The starting design is an antibody Fv, made of a VH and a VL domain, that sits against a DUF4258 domain-containing protein from Nitrospirota. Every complex described here is a computed model, and every effect on binding is judged from those models rather than measured.

Target sequence: MEIDAIRTSISKGNFFVTDHALTEGFKDGISVADILHVIQTRKIIDQYPDRKWYLIYGHSADTTPVHVVVDFSAGRSVDIVTTYVPQQDQWIKSQIRKKESARQQGLS

Starting design: VH: QVQLQESGAEVMKPGASVKISCKATGYTFTKYLIEWMKQRPGGGLEYIGEINPQYGIAYYNEKFKGKATFTADTSSNTAYMQLSSLTSEDSAVYYCARSRKVIDYWGQGTTLTVSS VL: DIELTQSPATLSVTPGDSVSLSCRASQSIDSHLHWYQQKSHEPPRLLIKYASTLESGIPSRFSGSGSGTDFTLSINSVETEDFGMYFCGQNEVLPVTFGGGTKLEIK

Computed backbone of the complex, before any changes:
């Protein structure tokens, strides 16, 4: 439901990529085209607490896993808040957030 | 301060085309939509459509498809609306306005008079 | 298309009176209703956004309320500079639509 509304806003041009998202995307080799493709073809895998921010998981053109975070709190306006390659030490299969419960073992 | 400066009043003959400009100052042009509205004398506001200047994506109210065409020039921070095949029904004041979540600033309006 | 119906069409009042203007949407738009003032020979100006949030620089005698389909703009103690047209508008569902307006005029 929310993903359909987000996609409609994208298709009608009511979306903006924040400077932060552009910067983070550049660091990880993620283009605006990758971001839009992920939103258009993939499902929401998480919603941030206390806000209408949504995490969408997909792949870049070269098959690299990609996370896209969108803010859809203002109705038809979509802000792409950030994007990044999910790190394996924080995510299982790039989709399931690992709990921050494992400390580095006391290896001496 | 945010300002949208529209081009001056136009007097046109039926069948002609006109291009109205909307120059934006005081904010980052590519971070807001530009919306276009029509207001006839004594009448309400009618939405024509909008453009995202960052990507050049336009949306047109069905009533104005084929009548209005939007463009945006990010090097001059100026949006344009062209109205084609003018008739007396096109005589009105035309506003541009900026929008991201709400329409918050309006240009001063451009009066178009179409008469024979 | 979402139709916005404003009433009354005209309010004739004396400065110092308090008034309320109505806007009704043809379907629920939650709180995504905005109010605009248009004085003679001027463009519209945003007064209230999201039904009840006063825009910066707008006098506190203006207030808004409502959600869903029924919305009200209130002006407490009308001043001479308040006379003009008032429009409600929504830009959440395309196409953007406006009410027909309420004219606030001096009695």

Numbering runs sequentially along each chain rather than by an antibody scheme. VH covers the target's K12 to F16, where a helix leads through a loop into a strand, and forms salt bridges with target D19 and D79. VL meets the target loop around G75 and R76, while VH E35 and E50 pair with the charge of that arginine. Each candidate is built on the template, meaning the best design so far, and compared with it. The starting design is the first template.

The first candidate changes L to F at position 33 of VH, in CDR-H1, where the leucine rests against target N14 and F16. This is predicted to destabilize the complex severely. No reliable binding pose emerges, so new contacts cannot be read, but a rigid ring may be too bulky for this spot.

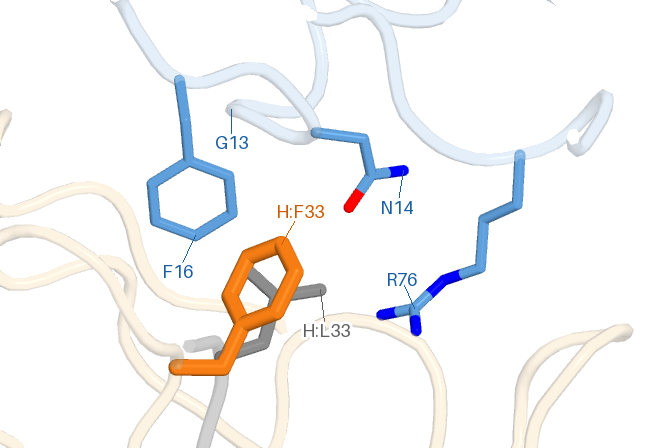
VH L to F at position 33 near target G13, N14, F16 and R76, with the old side chain in gray, the new one in orange and target residues in blue. Here and below, any dashes link polar atoms that lie close in one sampled model; the discussion ignores those that don't recur across predictions.

Next come L to D at position 33 and N to D at position 52, both in VH. The leucine lies on target N14 and F16, and the CDR-H2 asparagine hydrogen-bonds to the backbone of target G13 and F15. The pair is predicted to be strongly destabilizing, and the Fv cannot be placed with confidence. Burying negative charges is often costly, and aspartate lacks asparagine's hydrogen-bond donor, but either change could be responsible.

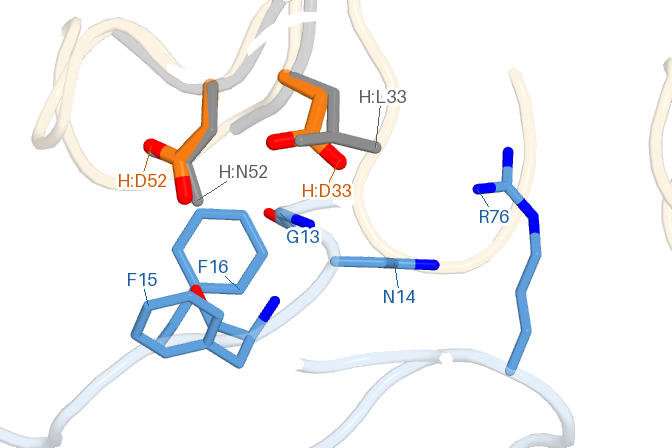
VH L to D at position 33 and N to D at position 52, laid onto the template's pose near target G13 to F16 and R76.

In CDR-L3, a candidate changes L to I at position 94 of VL, whose leucine touches target K12 and R76. The prediction is a much less stable complex, with no dependable pose. Since these side chains are the same size, isoleucine's branch next to the backbone may be what fits poorly.

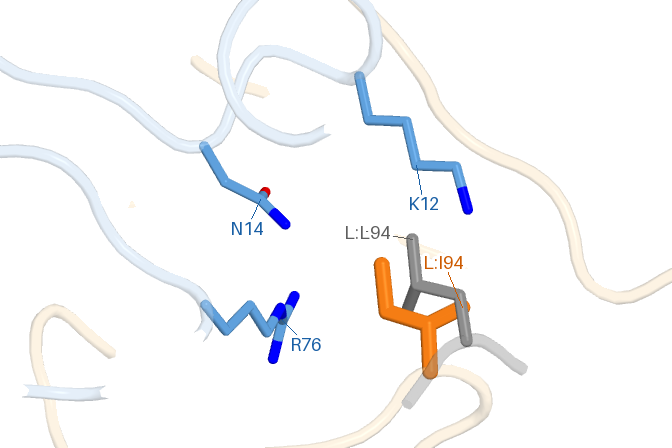
VL L to I at position 94, with target K12, N14 and R76.

Another candidate combines K to Y at position 31 of VH with N to R at position 91 of VL. The lysine forms a salt bridge with target D19, and the asparagine has a backbone hydrogen bond with target R76. Predicted stability is essentially unchanged, so the template stays. VH Y31 hydrogen-bonds to D19 and lies against it. VL R91 keeps the backbone bond and adds a hydrogen bond to target S77, but brings positive charge close to R76, which loses its salt bridge with VH E35. Gains and losses may cancel.

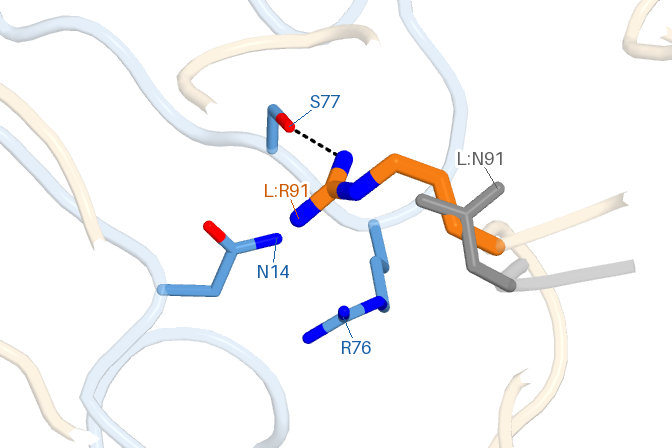
VL N to R at position 91, with target N14, R76 and S77.

In CDR-H3, the arginine at VH position 100 lies on target F16 and forms a salt bridge with target D79. Changing R to G at position 100 is predicted to destabilize the complex greatly, and the pose becomes uncertain. Glycine has no side chain to reach either partner, and it may also loosen the loop.

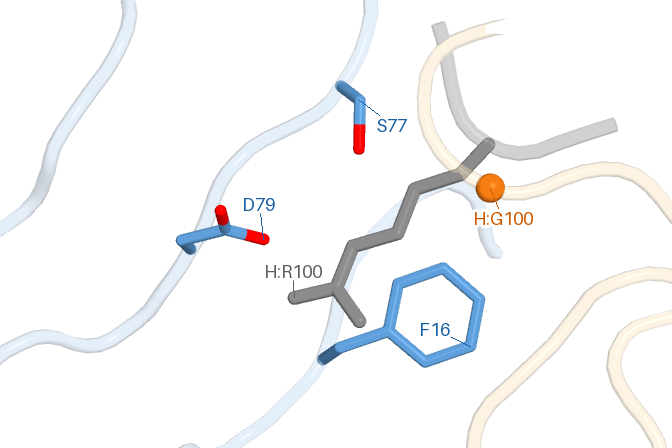
VH R to G at position 100, with target F16, S77 and D79.

The same arginine, with its contacts to target F16 and D79, is replaced again, by R to Y at position 100 of VH. This is predicted to stabilize the complex greatly, and the candidate becomes the template. The tyrosine sits against both residues and hydrogen-bonds to D79. Its ring probably makes a better surface for F16, while its hydroxyl still gives the carboxylate a partner. A salt bridge is not always the best use of a position.

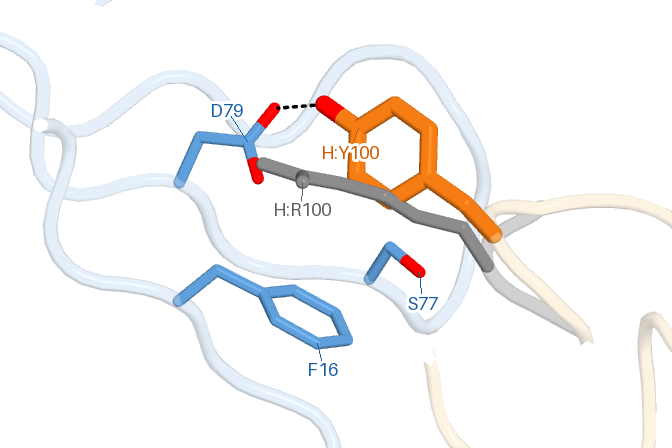
VH R to Y at position 100, with target F16, S77 and D79.

With VH Y100 in place, VL receives E to D at position 92 and L to W at position 94. In this template the glutamate touches target G75 and the leucine touches target R76. Together the changes are predicted to stabilize the complex, and both are carried forward. VL D92 only grazes G75 and R76, whereas VL W94 spreads across target K12, N14 and R76. The broad indole, which suits the long side chains of lysine and arginine, is a plausible source of the gain, though neither change is tested alone.

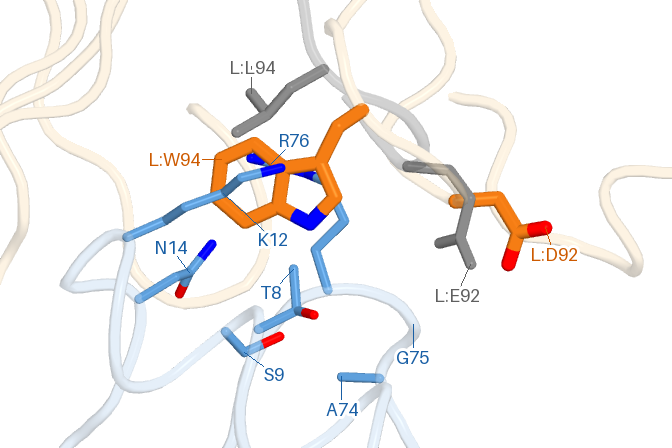
VL E to D at position 92 and L to W at position 94, with target residues including K12, N14, G75 and R76.

The next change is Y to L at position 100 of VH, replacing the ring that touches target F16 and hydrogen-bonds to target D79. The complex is predicted to be destabilized. Leucine still meets F16 but loses D79, which suggests that hydrophobic contact supplies only part of tyrosine's value.

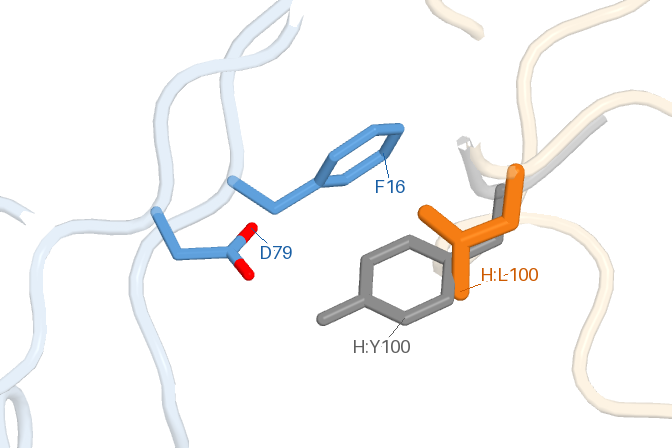
VH Y to L at position 100, with target F16 and D79.

A further candidate pairs L to Y at position 33 with I to Q at position 57, both in VH. The leucine contacts target N14 and F16, and the CDR-H2 isoleucine covers target K12, G13 and F15. A large destabilization is predicted, without a trustworthy pose. Crowding at 33 would agree with the phenylalanine result, although losing hydrophobic cover at 57 could also contribute.

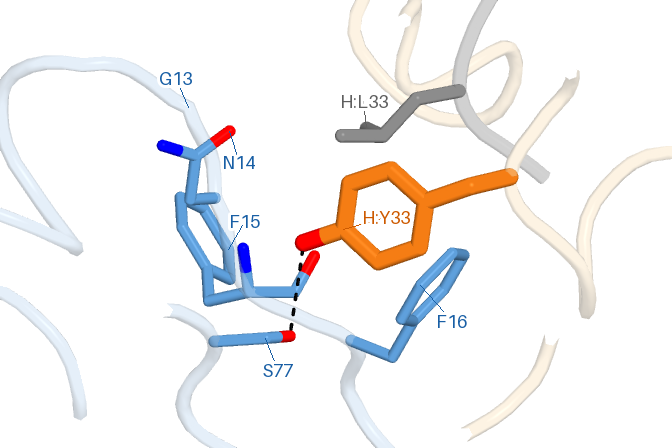
VH L to Y at position 33, with target G13 to F16 and S77.

VH N52, which hydrogen-bonds to the backbone of target G13 and F15, is now changed by itself, N to T at position 52. This is predicted to destabilize the complex sharply, leaving its arrangement unresolved. Threonine is polar too, but its shorter, branched side chain probably cannot reproduce the amide's bonding geometry.

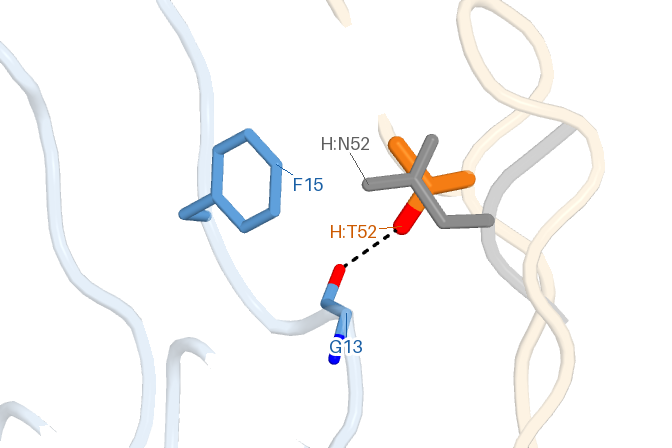
VH N to T at position 52, with target G13 and F15.

Back in CDR-H3, Y to V at position 100 of VH replaces the tyrosine that spans target F16 and D79. Here the models predict a less stable complex. Valine keeps contact with F16 only, and small additions elsewhere, VH K101 on target S77 and VL W94 on target S9, apparently do not make up for losing D79.

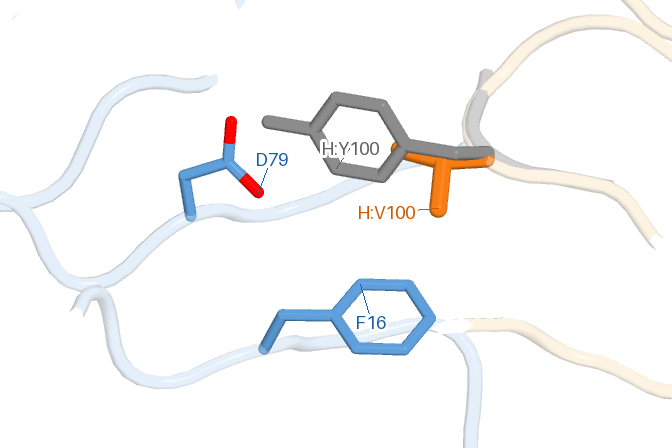
VH Y to V at position 100, with target F16 and D79.

Two VH changes follow, Y to I at position 32 and K to R at position 101. The tyrosine only brushes target F16, while the lysine touches target A74 and forms a salt bridge with target D79. The pair is predicted to leave stability about where it is, and is not kept. VH I32 remains marginal, and VH R101 preserves the lysine's contacts while adding a salt bridge to target D71. The contacts do not explain why that brings no net gain.

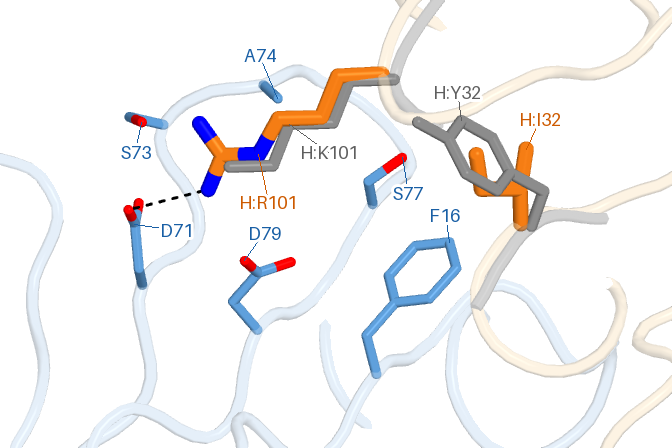
VH Y to I at position 32 and K to R at position 101, with target residues including F16, D71, A74 and D79.

Also in VH, K to T at position 31 is tried with Y to G at position 55. The lysine pairs with target D19, and the CDR-H2 tyrosine leans on target F15. This candidate is predicted to be far less stable and has no credible pose. Removing the ring may uncover F15, and threonine may fall short of D19, but the two effects cannot be separated.

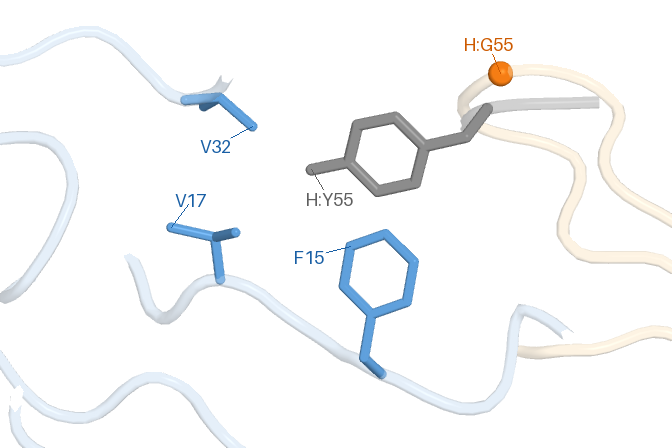
VH Y to G at position 55, laid onto the template's pose near target F15, V17 and V32.

Within CDR-H2 of VH, a candidate makes N to Y at position 52 and Y to I at position 59. The asparagine bonds to the backbone of target G13 and F15, and the tyrosine lies along target K12. Heavy destabilization is predicted, and no convincing complex forms. Losing the amide at 52 is a likely cause, given the threonine result, though the change at 59 may add to it.

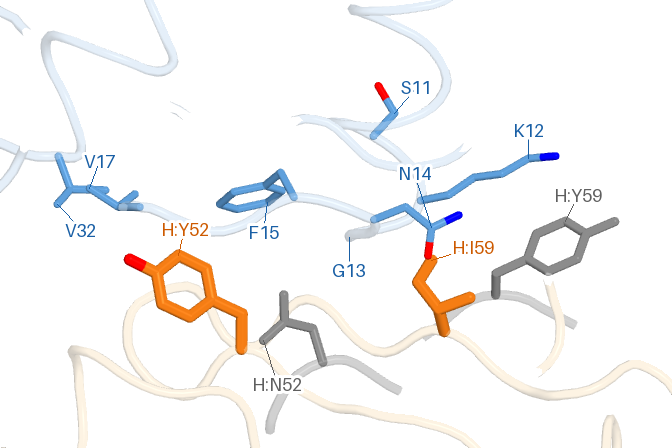
VH N to Y at position 52 and Y to I at position 59, with target S11 to F15, V17 and V32.

Then comes Y to I at position 100 of VH, again in place of the ring that contacts target F16 and D79. It is predicted to destabilize the complex. Like leucine and valine, isoleucine touches F16 and offers nothing to D79, supporting the idea that this position should serve both.

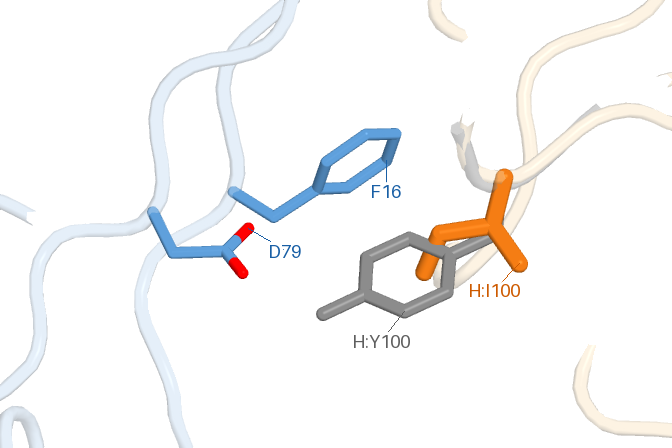
VH Y to I at position 100, with target F16 and D79.

The change A to I at position 58 of VH concerns a CDR-H2 residue that scarcely reaches target K12. Its predicted effect is neutral, and the template stands. Isoleucine is just as peripheral, so its extra bulk probably finds little to touch. The backbone hydrogen bond between VL N91 and target R76 disappears in this model without an evident net cost.

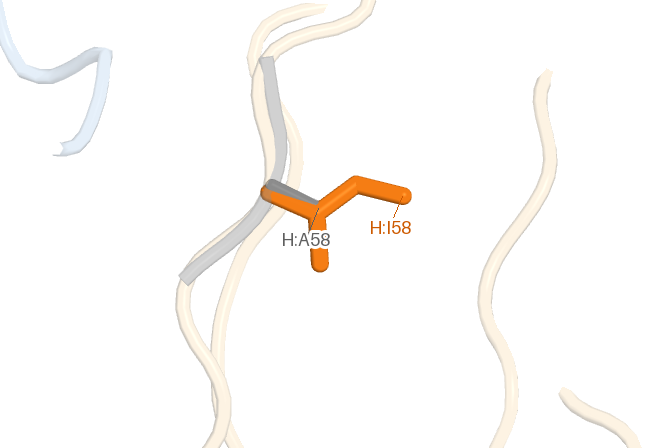
VH A to I at position 58, with no target residue close enough to be drawn.

Another candidate carries Y to D at position 59 of VH and N to D at position 91 of VL. The tyrosine rests on target K12, and the asparagine has its backbone bond with target R76. The combination is predicted to destabilize the complex. VH D59 gains a salt bridge with K12 and VL D91 keeps the backbone bond, but VL W94 loses contact with target N14. The new ion pair may not repay the lost aromatic surface and the cost of drawing two carboxylates out of water.

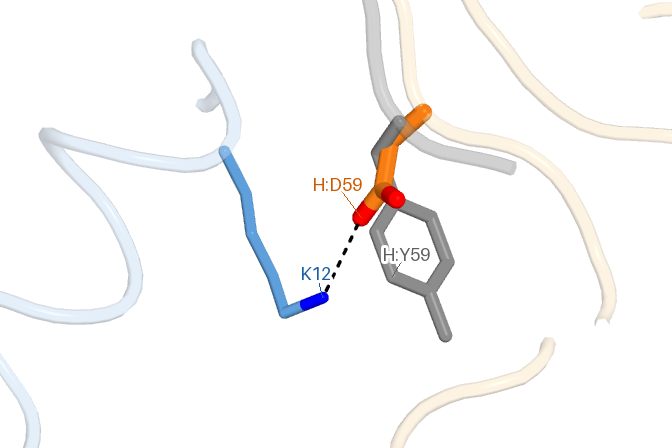
VH Y to D at position 59, with target K12.

A candidate then joins L to N at position 33 of VH with N to S at position 91 of VL. The leucine touches target N14 and F16, and the asparagine has the backbone bond with target R76. These changes are predicted to stabilize the complex, and the candidate becomes the template. VH N33 stays against F16 and hydrogen-bonds to the backbone of target G13. VL S91 and D92 both bond backbone to backbone with R76, and VL W94 gains a hydrogen bond to target S9. Asparagine may offer a polar group at about leucine's size, and serine may let CDR-L3 settle closer, but the credit belongs to the pair.

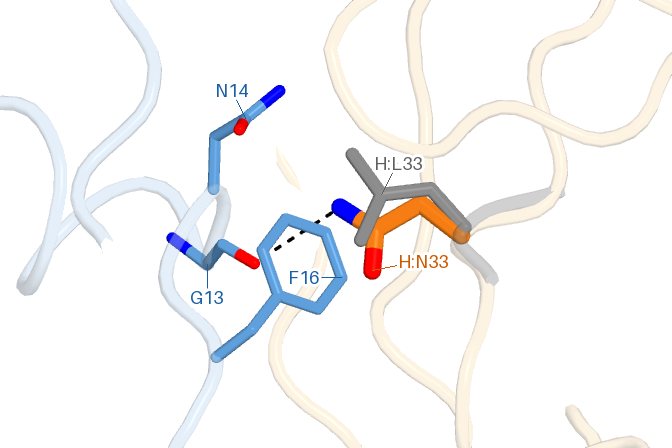
VH L to N at position 33, with target G13, N14 and F16.

This template is the best design overall. It differs from the start by VH N33 and Y100 and by VL S91, D92 and W94. Its interface is modelled with confidence, and the complex is predicted to be far more stable than the starting one.

Final design: VH: QVQLQESGAEVMKPGASVKISCKATGYTFTKYNIEWMKQRPGGGLEYIGEINPQYGIAYYNEKFKGKATFTADTSSNTAYMQLSSLTSEDSAVYYCARSYKVIDYWGQGTTLTVSS VL: DIELTQSPATLSVTPGDSVSLSCRASQSIDSHLHWYQQKSHEPPRLLIKYASTLESGIPSRFSGSGSGTDFTLSINSVETEDFGMYFCGQSDVWPVTFGGGTKLEIK

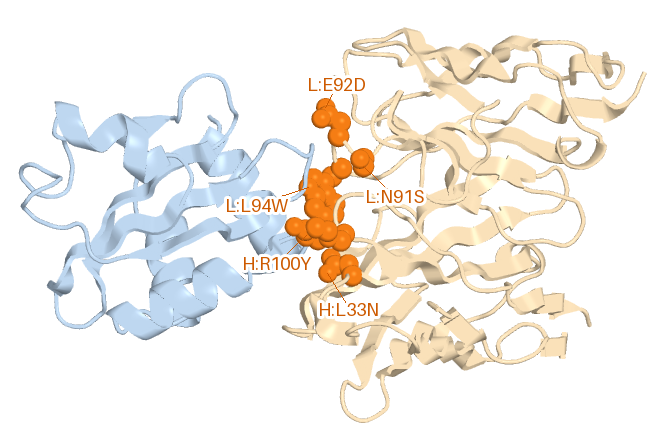
The whole final complex, with the target in pale blue, the binder in pale orange and the side chains that differ from the start as orange spheres.

Against this target, the predictions most clearly favor a side chain at VH 100 that both covers target F16 and bonds to target D79. Tyrosine does best of those tried, with a positive residue beside it at VH 101. Along the backbone of target G13 and F15, they favor compact, neutral amides: asparagine at VH 52 and, in combination with VL S91, at VH 33. VL W94, introduced with D92, provides a broad surface over target K12, N14 and R76. That arginine is also held by the CDR-L3 backbone and by VH E35 and E50, two acids that are never varied. The favored design keeps VH Y55, I57 and Y59 over target K12 to F15, and VH K31 facing target D19, although these positions are only tested in pairs.

The predictions disfavor aromatic rings at VH 33, replacing the asparagine at VH 52, glycine or purely aliphatic side chains at VH 100, and isoleucine at VL 94. Candidates that add salt bridges bring no predicted gain here, so close packing and well-placed hydrogen bonds appear to be worth more than added charge.